# Side-chain swaps in a minibinder against a probable nicotinate-nucleotide adenylyltransferase

The target is a probable nicotinate-nucleotide adenylyltransferase from a Flavobacteriaceae bacterium.

Target sequence: MKKIGLFFGTFNPIHNGHLELAEFFLSNSDISEIYFIVTPVNPFKVNSKIIDDRFRFEMVKIATANEKNFYPSNIEFNIPPPNYTINTISKIIREFPNNKFSILMGEDNLSSFNKWKDYKLILENVELYIYPRENKFPVPDDLKNNPRIKSFKAPLINFSSTQIRNRVREDKGISTLVPRKVFDYIRKQNFYLLD

Starting binder sequence: SEEMTEEDKELIKRKLEEFPPYYGKGEIDEFFEKAMKETTKEEFKLFLREFRGYMSQHLIDKDDQEDLDEYLAEQLALAEQ

Folding the sequences together gives this model.
């Protein structure tokens, strides 16, 4: 029975920080495969257009094509809104009944996890694997010492997709921040040039 | 650092349930404008904090939370004016 890591994000774009975290979990946990689950909508883009979820999914496909045990997923694209994580988890479990799952999230996201819809039911069905963030974030009292929540000493990632998008707009290099083929795709499509 | 009253919790829960997660930016701006008008400044600050926690389930990656935090900072600034 395989343990699958679920890595949610808009991936706008996917970058080397995402891939480094995913590789860490493959090498340092019981996770055997990572699914990059593309979030179809982020309505809080203030000063830039979010590119279409199909292009973001394509960039994830490009980034994972030659990576062993990394898989792109568009499973959320066909889930009716509102897109609560419990609904996505329920669909995944129905489609992959012989697997176990862990959601990969940062310490900052864990600090708010008890505000998620049906969070106790989520924990009945999956584990949470936690990577560190630069700042300290308190763990909610009701989640402390929960055996289904596991913290890992993963690398700290000190850059973001927002910084990458800003660098493209400002005609600054991003070649060390994304896979070469993702860089080439961004340039070919003229993504992120407008803010 | 004030704790939320039970009345504050219920008010915030009701407003969060009204959030249209599939709406465009204009509809989201109207949602926050309405919340600001219907609450005191202190209630609105509590609402922003609870909204941030509620929305994290839709924006799990750290990069996506930055976009949310930028938006909420702008809403707080509007309420402070």
């Amino acid at each position: 029975m395989k343990k699958i890591g679920l890595f949610f994000g808009t991936f706008n774009p996917i970058h080397n920080g995402h891939l480094e975290l995913a590789e860490f979990f493959l090498s340092n946990s019981d996770i055997s495969e990572i699914y990059f689950i593309v979030t179809p909508v982020n309505p809080f883009k203030v000063n830039s257009k979010i590119i279409d979820d199909r292009f973001r999914f394509e960039m994830v496909k490009i980034a994972t094509a030659n990576e062993k045990n990394f898989y792109p997923s568009n499973i959320e694209f066909n889930i009716p809104p509102p897109n609560y994580t419990i609904n996505t988890i329920s669909k995944i479990i129905r489609e992959f009944p012989n697997n176990k799952f862990s959601i990969l999230m940062g310490e900052d996201n864990l600090s708010s996890f008890n505000k998620w819809k049906d969070y106790k039911l989520i924990l009945e069905n999956v584990e949470l694997y936690i990577y560190p963030r630069e700042n300290k974030f308190p763990v909610p009292d009701d989640l402390k010492n929960n055996p289904r929540i596991k913290s890992f000493k993963a690398p700290l990632i000190n850059f973001s997709s927002t910084q990458i998008r800003n660098r493209v707009r400002e005609d600054k290099g991003i070649s060390t921040l994304v896979p070469r083929k993702v860089f080439d795709y961004i340039r070919k499509q003229n993504f992120y040039l407008l803010d | 650092s004030e704790e939320m009253t039970e009345e504050d919790k219920e008010l915030i829960k009701r407003k969060l349930e009204e959030f249209p997660p599939y709406y465009g930016k204009g509809e989201i701006d109207e949602f926050f404008e309405k919340a600001m008008k219907e609450t005191t400044k202190e209630e609105f600050k509590l609402f922003l904090r609870e909204f941030r926690g509620y929305m994290s389930q839709h924006l799990i990656d750290k990069d996506d939370q930055e976009d949310l935090d930028e938006y909420l900072a702008e809403q707080l600034a509007l309420a402070e004016q």

All structures and binding outcomes here are computed predictions, not measurements.

1. The starting binder, our first baseline, receives arginine in place of Lys25, glutamate in place of Asp61, leucine in place of Asp67 and phenylalanine in place of Glu74. The combination is predicted to be very harmful. No reliable complex emerges. Leucine cannot reproduce Asp67's hydrogen bond to target Asn42 or salt bridge to Arg165, but any of the swaps could be responsible.

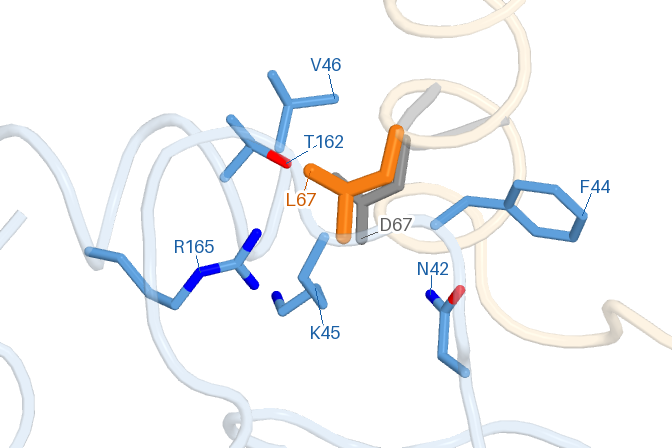
Leucine (orange) in place of binder Asp67 (gray), overlaid on the earlier pose, with target residues including Asn42, Lys45 and Arg165 in blue. Only one of the repeated predictions is pictured each time, with dashes for its possible hydrogen bonds; the text goes by what most predictions agree on, which may be fewer bonds.

2. With methionine in place of Leu59, the binder is less likely to bind, by the model. Leucine rests against target Asn42 and Phe44, whereas methionine meets Pro43. The binder shifts and its Phe19, Pro21 and Tyr22 lose contacts, suggesting that branched leucine helps seat it.

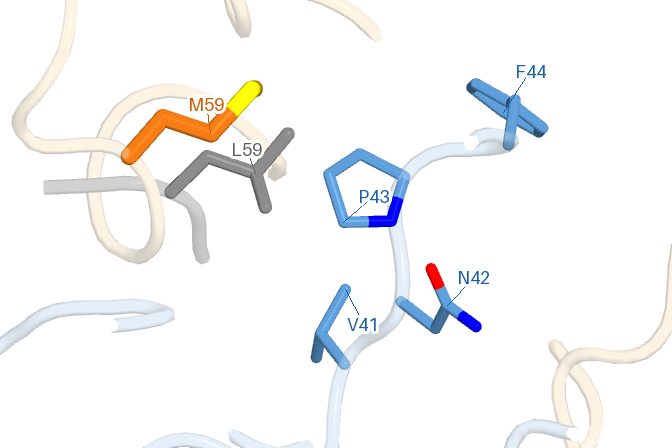
Methionine in place of binder Leu59, beside target Asn42, Pro43 and Phe44.

3. Proline in place of binder Lys62 is predicted to be helpful. Lysine holds a positive charge near target Arg133; proline keeps touching that arginine without the repulsion, and its rigid ring may suit the start of a helix. These benefits apparently outweigh a lost hydrogen bond to the backbone of target Phe159. The swap joins the baseline.

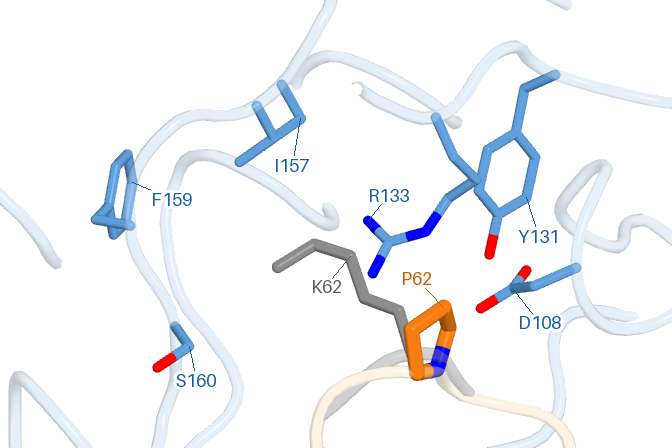
Proline in place of binder Lys62, near target Arg133, Ile157 and Phe159.

4. Phenylalanine in place of His58 and methionine in place of Leu68 make the binder more likely to bind, by the model. Phenylalanine gives up histidine's hydrogen bond to the target's Asn83 backbone but spreads across Pro82, Asn83 and Tyr84, a plausible seat for a nonpolar ring. Methionine, like leucine, touches target Phe44. Their contributions cannot be separated, and both carry forward.

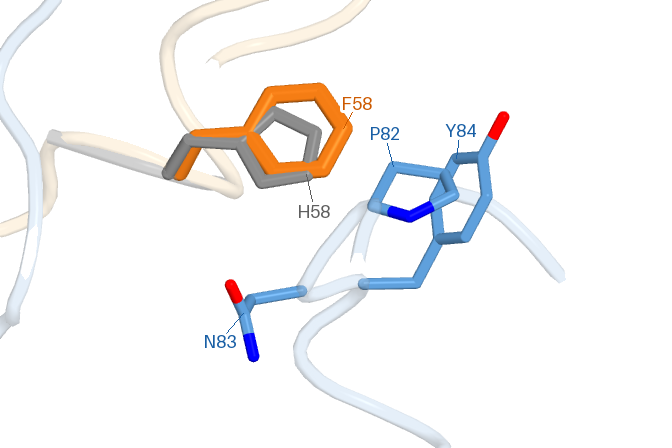
Phenylalanine in place of binder His58, with target Pro82, Asn83 and Tyr84.

5. This round gives the binder arginine in place of Lys25, tyrosine in place of Phe32, asparagine in place of Phe58 and methionine in place of Ile60. The predicted harm is large, so the baseline stays. Asparagine restores the hydrogen bond to target Asn83 but abandons the ring's packing, one possible cause. Methionine still reaches target Phe8 and Trp116, arginine meets Val46, and tyrosine finds no lasting partner.

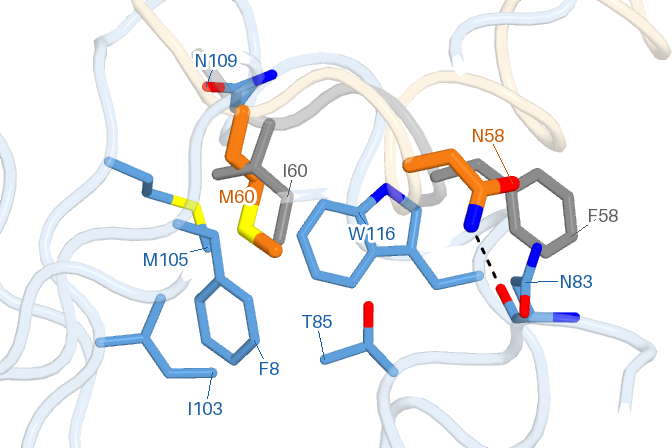
Methionine in place of binder Ile60 and asparagine in place of Phe58, with target Phe8, Asn83 and Trp116.

6. The binder takes tryptophan in place of Phe19, arginine in place of Lys25, tyrosine in place of Phe58 and leucine in place of Asp63. By the model, it is far less likely to bind, and its placement is uncertain. Asp63 hydrogen-bonds to target His15, His18 and Ser161, which a leucine side chain cannot do. That swap is a reasonable suspect, though untested alone.

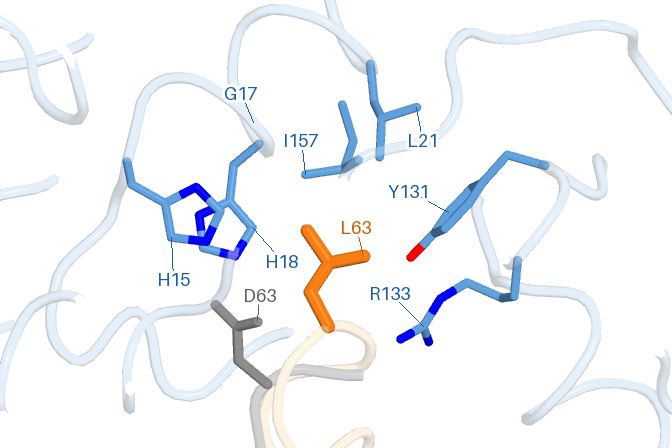
Leucine in place of binder Asp63, with target His15, His18 and Leu21.

7. Glutamine in place of binder Lys25 is predicted to be harmless, with no clear gain. Both side chains lie against target Asn47, so the positive charge seems dispensable. The baseline keeps lysine.

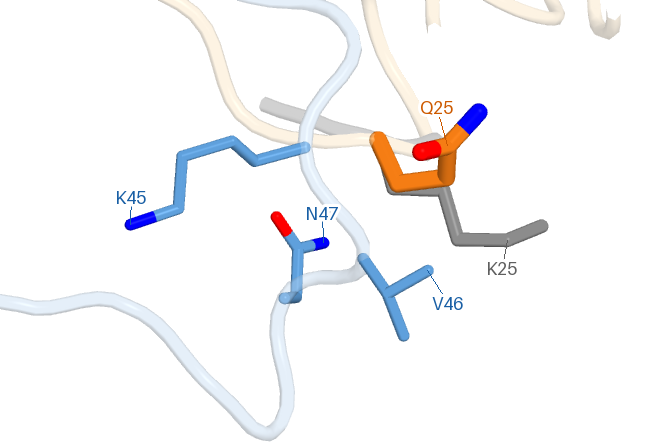
Glutamine in place of binder Lys25, beside target Lys45, Val46 and Asn47.

8. Methionine in place of binder Tyr71 is predicted to be harmful. Either residue touches target Phe44, but a flexible chain may cover that ring less well than another aromatic does. Contacts also rearrange around binder residues 20 to 28. Tyrosine stays.

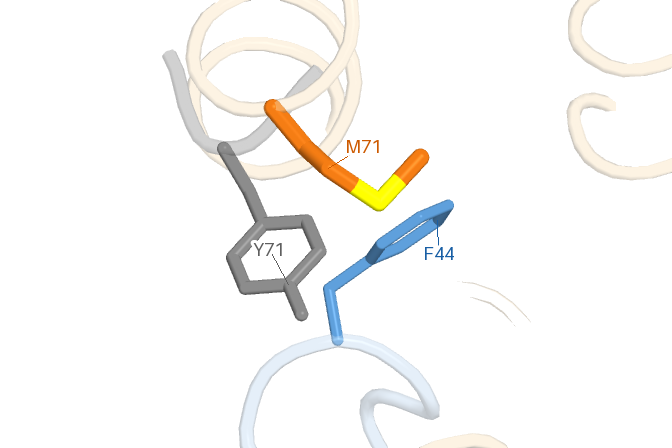
Methionine in place of binder Tyr71, next to target Phe44.

9. Arginine in place of Pro21, glutamate in place of Gln57, isoleucine in place of Phe58 and phenylalanine in place of Pro62 leave the binder less likely to bind, by the model. Glutamate retains glutamine's partners, and the new phenylalanine touches more of the target than proline does. However, arginine and isoleucine only graze the target, and binder Tyr54 loses target Tyr84. A looser hold on that loop may explain the result.

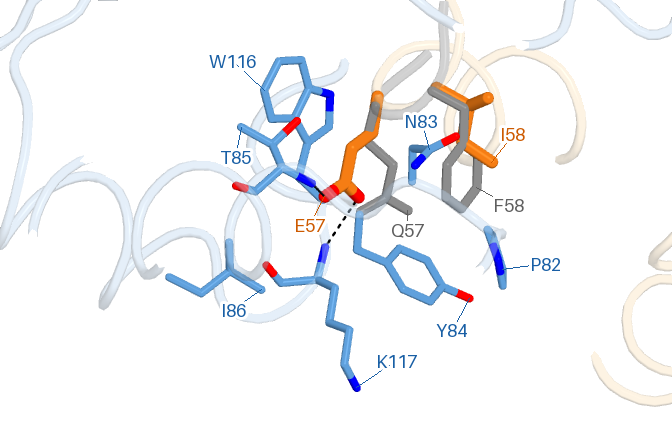
Glutamate in place of binder Gln57 and isoleucine in place of Phe58, near target Pro82, Tyr84 and Trp116.

10. Here the binder has glutamate in place of both Tyr22 and Asp67, a pairing predicted to be harmful. Residue 22 keeps target Pro81 but loses Val41. Residue 67 loses its hydrogen bond to target Asn42, yet bonds to Thr162 and forms salt bridges with Lys45 and Arg165. These mixed changes do not clearly explain the decline.

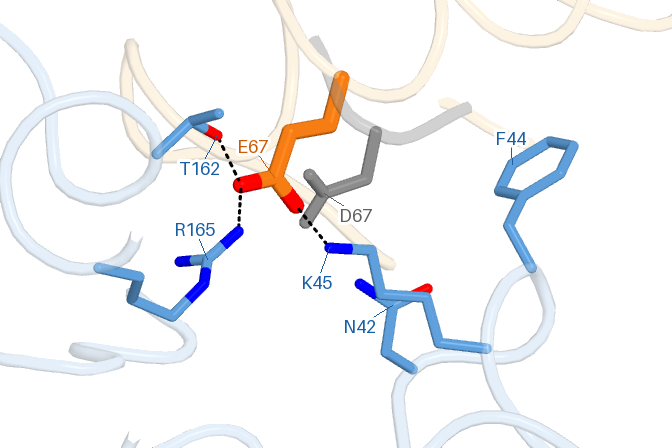
Glutamate in place of binder Asp67, among target Asn42, Lys45, Thr162 and Arg165.

11. With tyrosine in place of Asp67 and phenylalanine in place of Met68, the model finds the binder less likely to bind. Both rings meet target Phe44, while aspartate's polar links disappear and binder Phe51 loses its own contact with Phe44. The added bulk may crowd an already occupied patch. Neither swap is kept.

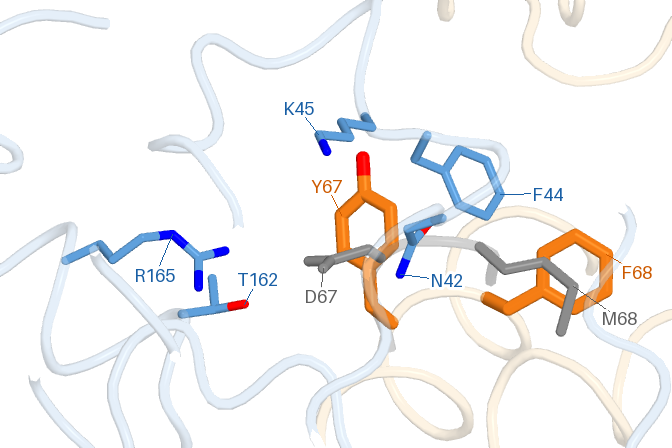
Tyrosine in place of binder Asp67 and phenylalanine in place of Met68, near target Asn42, Phe44 and Arg165.

12. The binder receives histidine in place of Lys25, tyrosine in place of Phe32, leucine in place of Phe51 and threonine in place of Gln57. Together they are predicted to be very harmful, and no dependable bound structure results. In the baseline, Gln57 lies against target Tyr84 and Trp116 and bonds to the Lys117 backbone. Threonine may be too short for this, though removing Phe51's ring from target Phe44 could also matter.

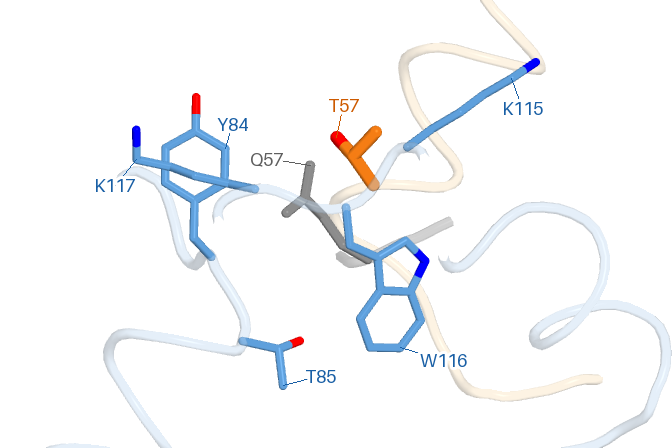
Threonine in place of binder Gln57, with target Tyr84, Trp116 and Lys117.

13. Arginine in place of Glu70 leaves the binder about as likely to bind, by the model. Neither residue makes a persistent target contact, which probably explains why reversing the charge is tolerated. The baseline is unchanged.

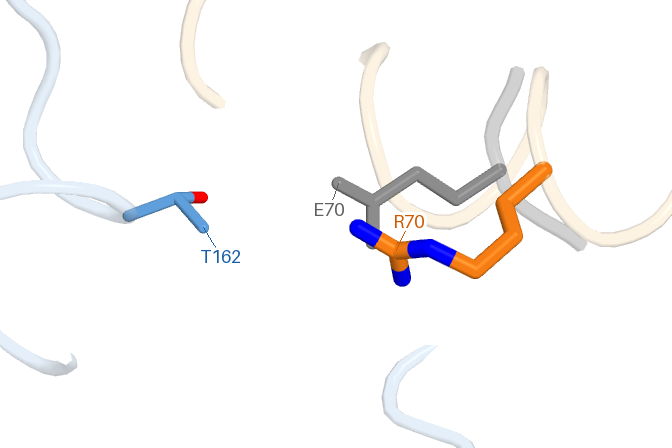
Arginine in place of binder Glu70, shown with target Thr162.

14. This round combines glutamate in place of both binder Tyr22 and Asp67 with leucine in place of Ile60 and methionine in place of Gln65. The set is predicted to be helpful, and all four enter the baseline. Leucine keeps the nonpolar contact with target Phe8 and Trp116, while methionine settles against Asp108 and Asn109, which glutamine only brushes. Binder Glu22 now skims target Lys45, and Glu67 rests on target Val46. Because the glutamates alone fare worse in round 10, the gain presumably comes from Leu60, Met65 or both.

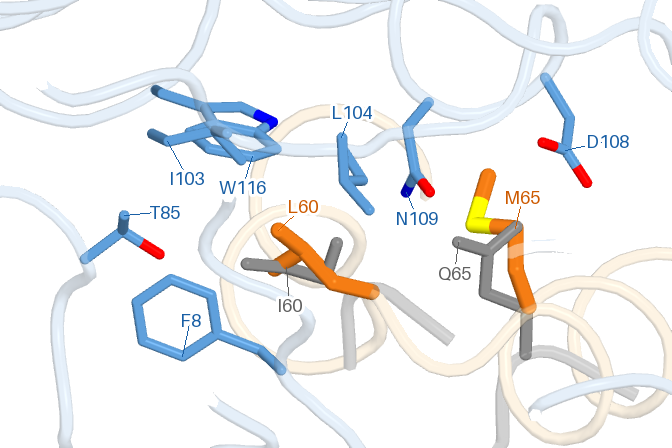
Leucine in place of binder Ile60 and methionine in place of Gln65, with target Phe8, Asp108, Asn109 and Trp116.

15. Aspartate in place of Lys25, valine in place of Phe58, glutamine in place of Asp63 and threonine in place of Asp64 make the binder far less likely to bind, by the model. The binder shifts, residue 25 disengages, and valine retains only target Tyr84. Residue 63 trades target His15 and Ser161 for Asn12 and Arg165, and residue 64 loses its hydrogen bond to target Thr10. Disturbing several anchors at once probably accounts for the drop.

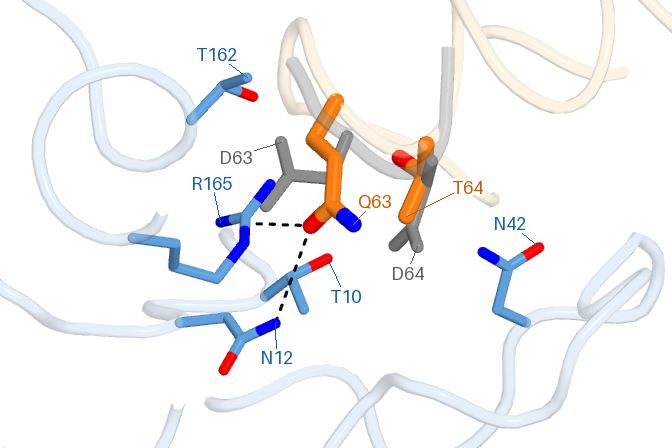
Glutamine in place of binder Asp63 and threonine in place of Asp64, with the earlier binder overlaid on the new pose near target Thr10, Asn12, Asn42 and Arg165.

The best design comes from round 14 and is, by the model, far more likely to bind than the start. It carries Glu22, Phe58, Leu60, Pro62, Met65, Glu67 and Met68.

Final binder sequence: SEEMTEEDKELIKRKLEEFPPEYGKGEIDEFFEKAMKETTKEEFKLFLREFRGYMSQFLLDPDDMEEMDEYLAEQLALAEQ

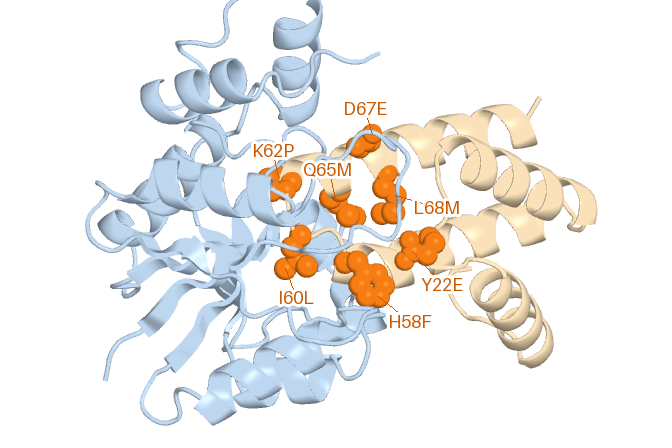
The final complex, with the target pale blue, the binder pale orange and side chains that differ from the start as orange spheres.

For this target, the predictions favor nonpolar packing beside well-placed polar anchors. Binder Phe51, Met55, Leu59, Met68 and Tyr71 surround target Phe44, and single swaps support leucine at 59 and tyrosine at 71 over methionine. At binder position 62, near target Arg133, neutral proline is preferred to positive lysine. Grouped swaps give more tentative support to phenylalanine at 58 on the target's Pro82 to Tyr84 loop, an aliphatic residue at 60 against target Phe8 and Trp116, and methionine at 65 against target Asp108 and Asn109.

The polar anchors appear to be binder Gln57, reaching the target's Lys117 backbone, and binder Asp61, Asp63 and Asp64, which bond to target Thr10, His15, His18 and Ser161. The predictions discourage replacing these or shrinking Phe58, although such swaps are only tested alongside others. Binder positions 25 and 70 tolerate glutamine and arginine, respectively, without predicted benefit.